Substitutions in a nanobody against a DUF4154 protein

The target is a DUF4154 domain-containing protein from Geobacteraceae.

Target sequence: MRRVAAGIVMLLLGYTPVYAEATEYQIKAAMLANFALFVDWPPAAFSTAESPFVACVLGEDPFGPWLKHELGERVGSRRVEIRHLEKAEDAPECHLVFICRSEQPRLKQMLTSLSKTGVLIVGESSDVTDFCRNGGMIGFVMEGRKVRFKLNANAVAKAGLKIDSKLKRVSGSTECGEGR

Starting nanobody, numbered sequentially rather than by an antibody scheme: QVQLVESGGGSVQAGGSLRLSCAASGKLSEYGTLGWFRQAPGKEREGVAALLKLFGSTYYADSVKGRFTVSLDNAKNTVYLQMNSLKPEDTALYYCAAVDDPGIVGPTPSDFAYWGQGTQVTVSA

Here is the predicted structure of the unmutated complex.
Amino acid sequence: MRRVAAGIVMLLLGYTPVYAEATEYQIKAAMLANFALFVDWPPAAFSTAESPFVACVLGEDPFGPWLKHELGERVGSRRVEIRHLEKAEDAPECHLVFICRSEQPRLKQMLTSLSKTGVLIVGESSDVTDFCRNGGMIGFVMEGRKVRFKLNANAVAKAGLKIDSKLKRVSGSTECGEGR
Amino acid sequence: QVQLVESGGGSVQAGGSLRLSCAASGKLSEYGTLGWFRQAPGKEREGVAALLKLFGSTYYADSVKGRFTVSLDNAKNTVYLQMNSLKPEDTALYYCAAVDDPGIVGPTPSDFAYWGQGTQVTVSA
Repeated sequence: MRRVAAGIVMLLLGYTPVYAEATEYQIKAAMLANFALFVDWPPAAFSTAESPFVACVLGEDPFGPWLKHELGERVGSRRVEIRHLEKAEDAPECHLVFICRSEQPRLKQMLTSLSKTGVLIVGESSDVTDFCRNGGMIGFVMEGRKVRFKLNANAVAKAGLKIDSKLKRVSGSTECGEGR
Repeated sequence: QVQLVESGGGSVQAGGSLRLSCAASGKLSEYGTLGWFRQAPGKEREGVAALLKLFGSTYYADSVKGRFTVSLDNAKNTVYLQMNSLKPEDTALYYCAAVDDPGIVGPTPSDFAYWGQGTQVTVSA
């Protein structure tokens, strides 16, 4: 005889708010993986042809398994390396830095110290306009349960990075910062 | 306008496999999200799988992860749901859905603009 009551309870609990939260950072991880593919780094950002693409997570990592899953083993011809950082000063070789929500209280100071050529700076600030004004390049925003991002094309260009037109089109007229 | 037509439903014994197809008429935006939903008797319609067309990312409900695979054939403008290791609990009317929005988290029926008519999947013990 099947234990219907226990099985049904477990299934119902599996579809509640926990499922929705896991999907947010799965989507953000997928978008980060595509930023790595649709942005071109200058050759000078890499020491050698065999140097890895380095993705850095600054703060309390919200991705669970999803960042490794979505980035996979390679970005283009380069092996992927994921690093977890507590301080911006530890990011000298990062190509992509994701500034976690946990870093919001220190965001302005952190963005100032991260400003350098060859680094794509991505965040999820509650104030995306201020994030971009201080040198943030791609800011995730939530519109209800929908993940959006705003692009600071001027800051990306100043860092020596080039953006594929597909990425600019997806960001649409909701760009942030000055310029455009 | 996008029109969606599901096919491939049917009856199968537990442990079996089925492949659902969803043919799209008209062009989906390259930014679109494609989704599979299901509705079991007496239950609300729930999300099963989604594919973010632009980025190629796929997402699955926990109850089907590892058993179901969503994929897209751009040449045929068709999305598929490969369903393996089927269980009686998978019995439902399965719907294909689409929306021109690449950033949907935890897709619910209200997030989608275009819907198919549904195809019945029945899994016997």

Every structure here is a computed model, and every binding outcome is a prediction drawn from those models, not a measurement.

1. F55K in CDR2 and G106E in CDR3 give a large predicted gain. The starting nanobody has no reliable placement on the target, but this design docks. Lys55 lies against the target's Ala33 and hydrogen-bonds to the backbone of its Glu70, while Glu106 forms a backbone hydrogen bond with target Arg145. Each new charge sits near an opposite one, which may help settle the pose, though their shares cannot be separated. This design becomes the parent.

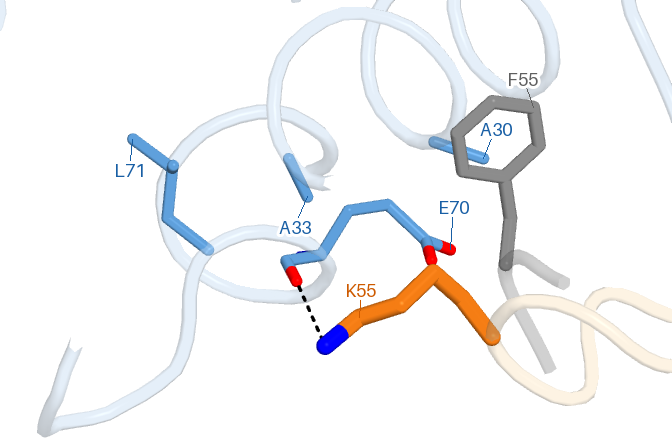
F55K near target Ala33 and Glu70, with the earlier binder laid onto the new pose, the old side chain in gray, the new one in orange and target residues in blue. These views use one predicted model apiece and draw its polar contacts as dashes; the description keeps to bonds found in a majority of the models.

2. With K55R and P107H, the design comes out ahead in the prediction. Arg55 keeps the lysine's contacts with target Ala33 and Glu70, and CDR3 position 107 makes no lasting contact as either proline or histidine. The neighboring Glu106 now rests against target Arg145, so removing the proline may let the loop adjust. Both substitutions carry forward.

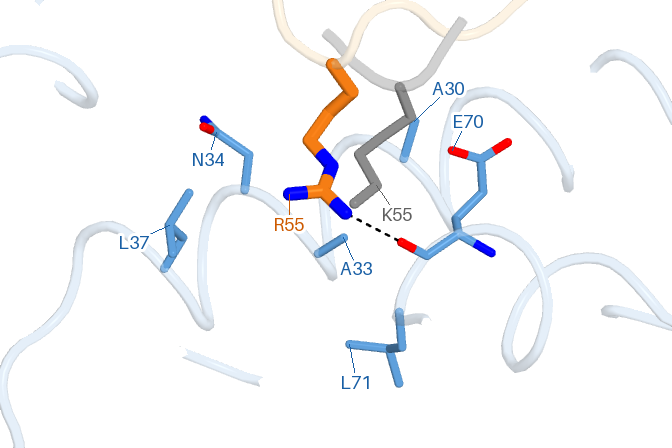
K55R beside target Ala33, Asn34 and Glu70.

3. Y31D in CDR1 and V105R in CDR3 bring a large predicted loss. In the parent, Tyr31 hydrogen-bonds to the backbone of target Lys166 and leans on Arg169 and Val170. The binder's Val105 nestles among target Thr23, Glu24, Ile27 and Arg145. Charged replacements probably suit these packing roles poorly, and no dependable pose remains.

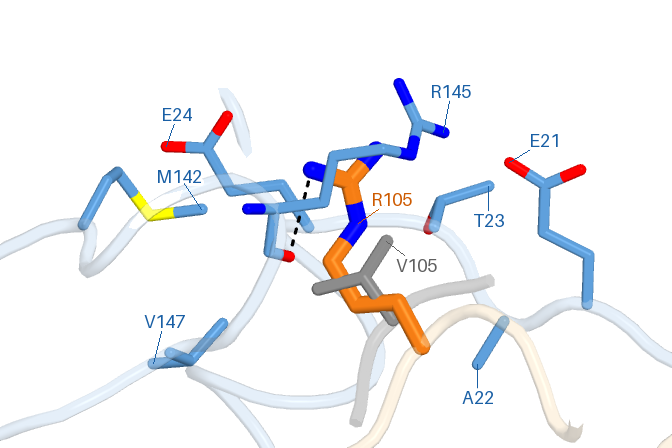
V105R among target Thr23, Glu24, Arg145 and Val147.

4. The design with Y59D and S110R underperforms in silico. Tyr59 in CDR2 covers the target's helical Gln26 and Ile27, whereas the short aspartate only grazes target Thr23. In CDR3, Ser110 has just a glancing contact with target Arg145, and Arg110 finds no regular partner. Lost aromatic packing is the likelier cause.

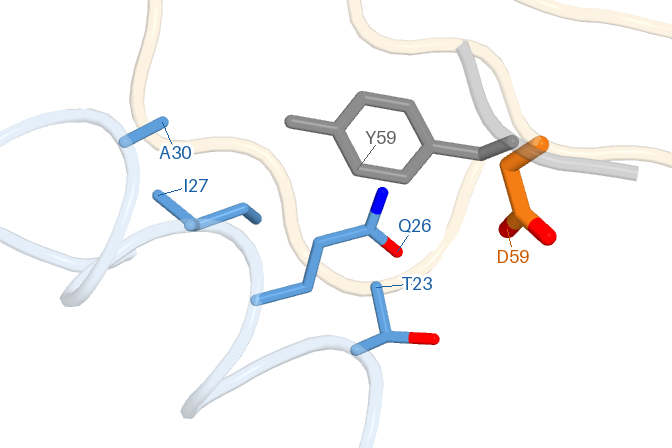
Y59D near target Thr23, Gln26 and Ile27.

5. L54S and G103P are predicted to destabilize the complex greatly. The parent's Leu54, in CDR2, touches target Asn34, and its Gly103, in CDR3, pairs backbone to backbone with Val147 on a target strand. Proline restricts the backbone and has no amide hydrogen to donate, so it could disrupt that pairing. The model cannot place this design with confidence.

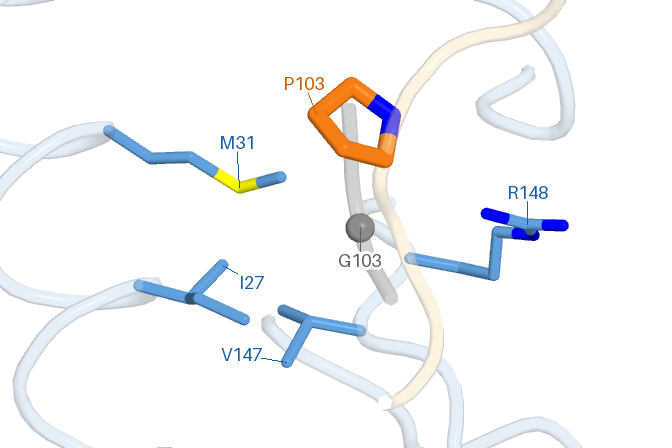
G103P near target Val147 and Arg148, with the variant laid onto the parent's pose.

6. Y31M with G103D is far inferior by the score. No convincing pose survives. Methionine is hydrophobic but lacks the ring and hydroxyl that Tyr31 offers near target Lys166 and Val170. Asp103 adds bulk and charge where glycine brings the loop up to target Val147. Either substitution could be responsible.

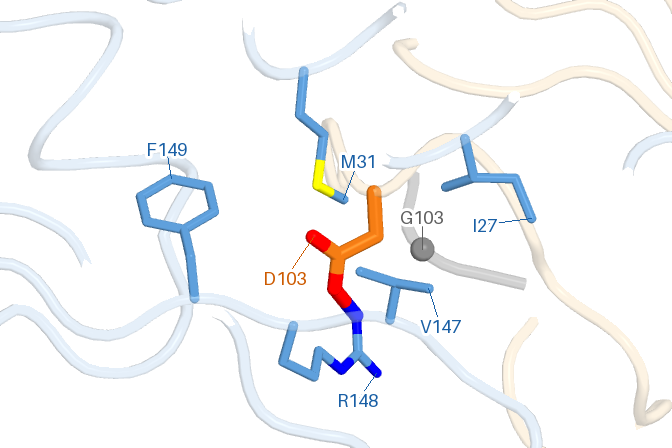
G103D near target Met31, Val147 and Arg148.

7. D100T and E106K, both in CDR3, leave the design far behind in the prediction. The parent's Asp100 makes a backbone hydrogen bond with target Ser171, and its Glu106 forms a salt bridge with target Arg145. Lysine would turn that attraction into repulsion, a plausible reason why the design no longer docks reliably, although Thr100 may contribute.

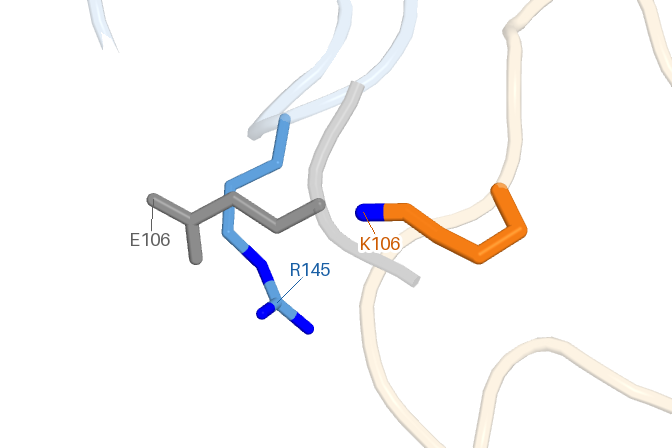
E106K beside target Arg145, with the variant laid onto the parent's pose.

8. The design with V105I and T108R, both in CDR3, outperforms the parent in silico. Ile105 keeps the backbone pairing with target Arg145 and adds one with Ala22, while its packing trades target Ile27 for Val147. Thr108 only brushes target Arg145, but the longer Arg108 reaches target Tyr19, and arginine is well suited to lying against an aromatic ring. Elsewhere, the binder's Glu30 and Tyr31 settle against target Lys166, the glutamate forming a salt bridge, and its Thr58 loses a hydrogen bond to target Gln26. Both substitutions are retained.

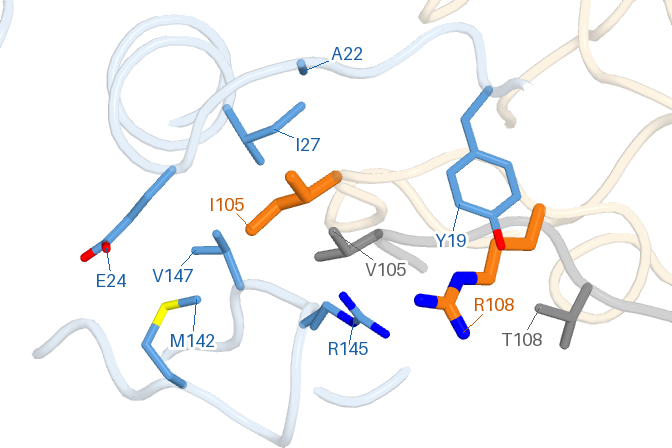
V105I and T108R with target Tyr19, Ala22, Arg145 and Val147.

9. E30D in CDR1 and L54N in CDR2 are predicted to stabilize the complex. The shorter Asp30 gives up the salt bridge to target Lys166. Asn54 exchanges leucine's packing on target Asn34 and Phe38 for a hydrogen bond to Asn34, a natural match between amides. The binder's Arg55 lets go of target Leu37 and Leu71, but now touches Asn34 and forms a salt bridge with Glu70. These CDR2 contacts may outweigh the losses, and this design becomes the parent.

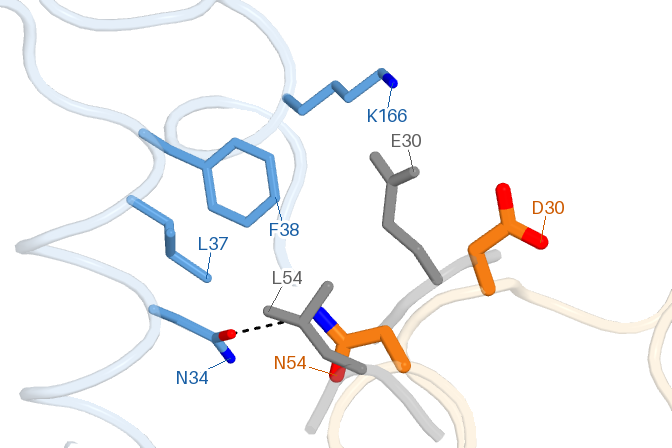
L54N and E30D with target Asn34, Phe38 and Lys166.

10. S57L with D100Y produces a large predicted loss. Ser57 in CDR2 hydrogen-bonds to target Glu70, which leucine's side chain cannot do. Tyrosine puts a bulky ring where the binder's Asp100 meets target Ser171. Either change might explain why no trustworthy pose emerges.

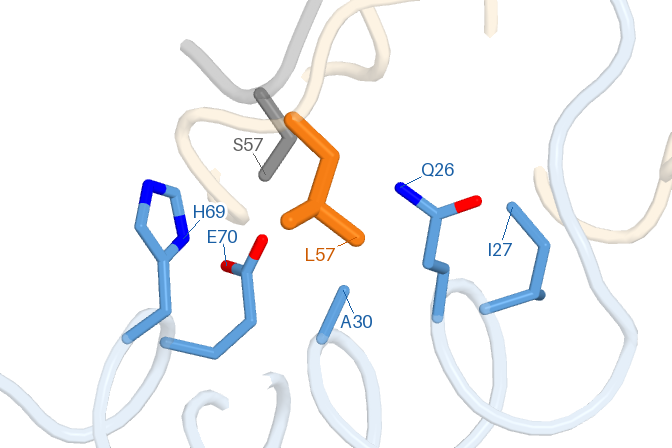
S57L near target His69 and Glu70, with the variant laid onto the parent's pose.

11. With Y31D and R108F, the design underperforms by a wide margin in silico. Asp31 scarcely reaches target Val170, whereas tyrosine lies against both it and Lys166. Phe108 still contacts target Tyr19 but cannot reproduce arginine's hydrogen bond. New contacts between the binder's His107 and target Ala20 apparently fail to compensate.

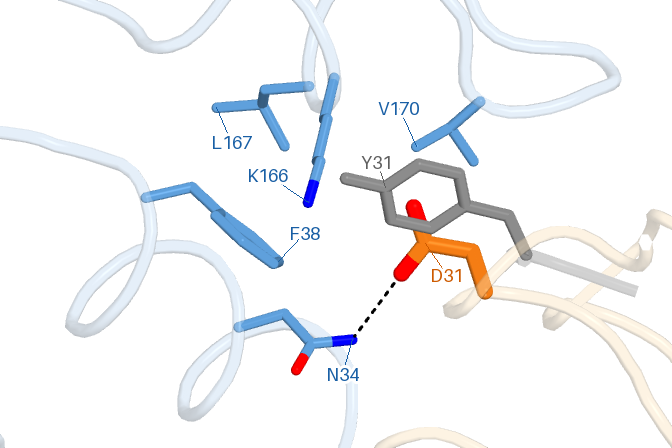
Y31D near target Lys166 and Val170.

12. D100Y and P102F in CDR3 are predicted to destabilize the complex severely. Both rings find partners. Tyr100 trades the bond with target Ser171 for contacts with Lys166, Arg169 and Val170, and Phe102 extends proline's packing on target Val170 to Met31 and Asn34. However, the salt bridges from binder Arg55 to target Glu70 and from binder Asp101 to target Lys146 disappear. The added bulk may push the loops out of register.

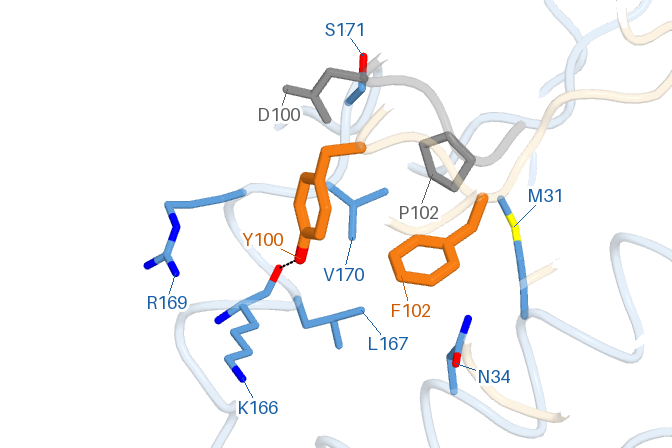
P102F and D100Y with target Met31, Asn34, Lys166 and Val170.

13. N54L and R55F, which restore both starting residues, come out far behind in the prediction. Leu54 sits against target Phe38, Lys166 and Val170, and Phe55 against target Met31 and Asn34. Gone are the hydrogen bond from position 54 to target Asn34 and the polar links from position 55 to target Glu70. Since earlier parents tolerate Leu54, Phe55 is the stronger suspect.

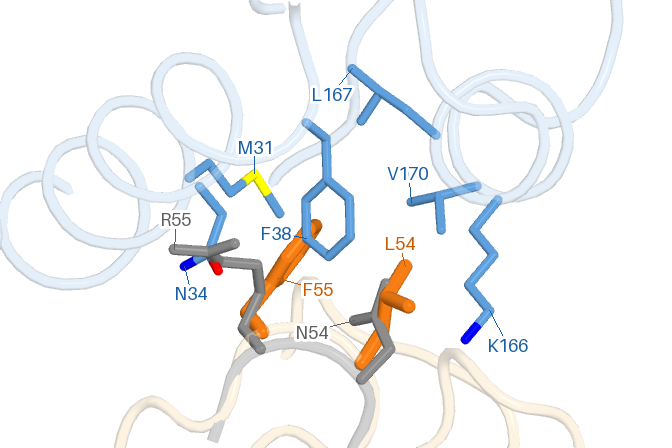
R55F and N54L near target Met31, Asn34 and Phe38, with the parent laid onto the new pose.

14. Y59R with I105F is markedly inferior by the score, and its placement is uncertain. The parent's Tyr59 spreads across target Ala20, Ala22, Gln26 and Ile27, a largely nonpolar patch that arginine may fit poorly. Phe105 remains hydrophobic, but its ring may be too large for the space that isoleucine occupies between target Thr23, Glu24, Arg145 and Val147.

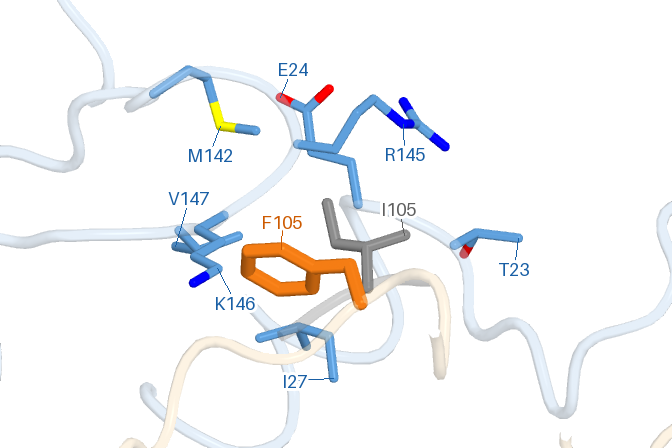
I105F among target Thr23, Glu24, Arg145 and Val147, with the variant laid onto the parent's pose.

15. Y31K and R55Q yield a predicted loss. Lys31 keeps contact with target Val170 but not Lys166, whose charge it shares. Gln55 preserves the hydrogen bond to the backbone of target Glu70, yet being neutral it cannot form the salt bridge, and its packing moves from target Ala33 and Asn34 to Ala30. Each position seems to do only part of its former job.

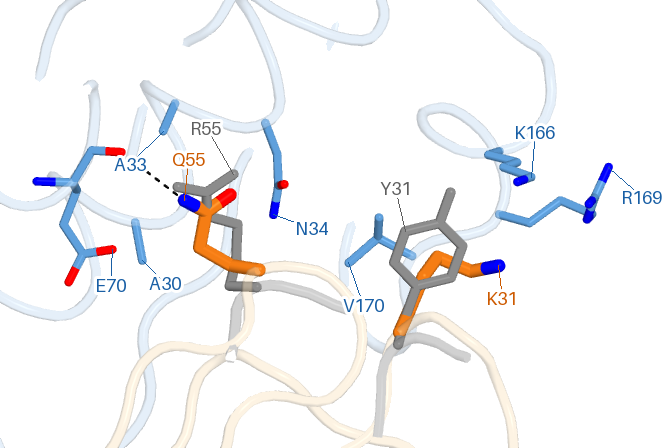
R55Q and Y31K with target Ala30, Glu70, Lys166 and Val170.

16. The design with G103E and R108I falls far behind in the prediction and has no well-defined pose. Glutamate may crowd the backbone pairing between the binder's Gly103 and target Val147. Isoleucine, meanwhile, has neither the reach nor the hydrogen-bonding groups that Arg108 brings to target Tyr19.

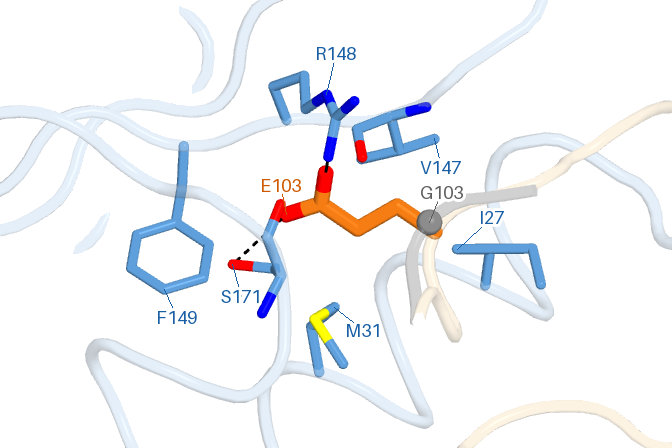
G103E near target Met31, Val147 and Arg148.

17. Y31I with G103S gives a large predicted loss. Ile31 packs against target Phe38, Lys166 and Val170. Ser103 keeps the backbone pairing with target Val147, adds hydrogen bonds to it and Arg148, and touches Met31. The binder's His107 also gains contacts with target Ala20, while its Arg55 loses the salt bridge to target Glu70. That loss may matter, but the contacts do not explain so steep a drop.

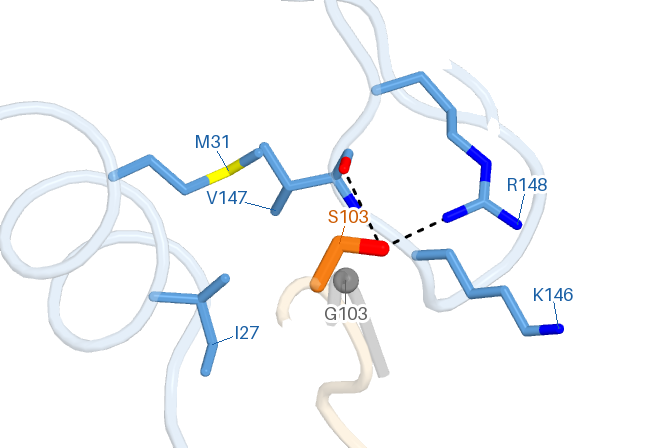
G103S with target Met31, Val147 and Arg148.

18. Y31R and Y59H strongly underperform in silico. Arg31 leaves target Lys166 and lies against Val170 and Ser171, and the smaller His59 keeps only target Ala22 from tyrosine's broad footprint. The binder's framework residues Glu46 and Gly47 release target Val18, and its Pro102 leaves target Val170. New contacts, including a salt bridge from binder Asp30 to target Arg169, suggest a shifted and less favorable fit.

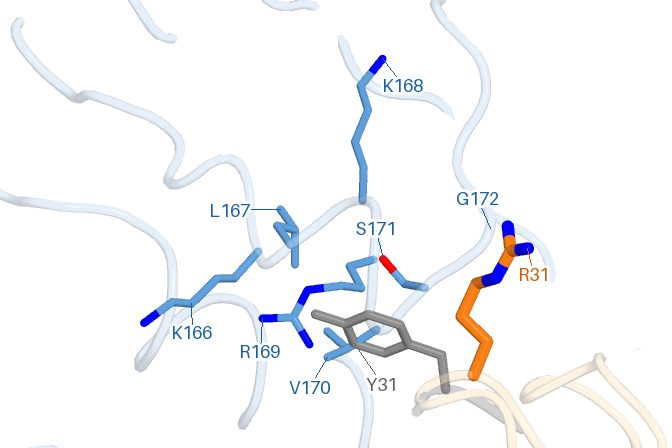
Y31R near target Lys166, Arg169, Val170 and Ser171.

The best design overall is design 9, which is far superior to the start by the score and has a confidently modeled interface. It carries E30D, L54N, F55R, V105I, G106E, P107H and T108R.

Final sequence: QVQLVESGGGSVQAGGSLRLSCAASGKLSDYGTLGWFRQAPGKEREGVAALLKNRGSTYYADSVKGRFTVSLDNAKNTVYLQMNSLKPEDTALYYCAAVDDPGIIEHRPSDFAYWGQGTQVTVSA

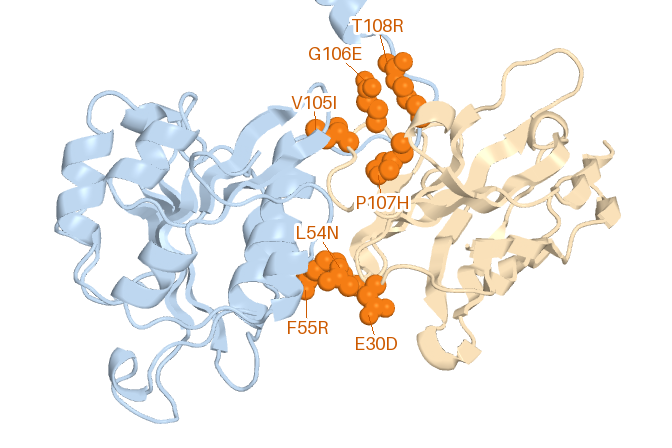
The whole final complex, with the target in pale blue, the binder in pale orange and side chains that differ from the start as orange spheres.

Because substitutions come in pairs, preferences at single positions are inferences. In CDR2, the predictions favor a polar cluster: a long positive side chain at 55 and a small hydrogen-bond donor at 57 facing target Glu70, with an amide at 54 facing target Asn34. They also favor tyrosine at binder position 59, over target Ala20, Ala22, Gln26 and Ile27, and at 31, against target Lys166 and Val170. Framework Glu46 and Gly47 extend the interface to target Val18.

In CDR3, the predictions favor close backbone pairing, with glycine at 103 against target Val147 and a branched aliphatic residue at 105 against target Ala22 and Arg145. Acidic binder residues meet the target's basic patch: Glu106 pairs with Arg145 despite the nearby target Glu21, Asp101 with Lys146 and Arg148, and Asp111 with Lys146. The binder's Asp100 and Pro102 fit compactly beside target Ser171 and Val170, while its His107 and Arg108 hydrogen-bond to target Ala20 and Tyr19.

The predictions disfavor replacing Tyr31, Tyr59 or Gly103, placing aromatic bulk at binder positions 55, 100, 102 or 105, reversing the charge at 106, and using nonpolar residues at 57 or 108. Extra contacts bring no predicted gain in the designs that lose the salt bridge to target Glu70.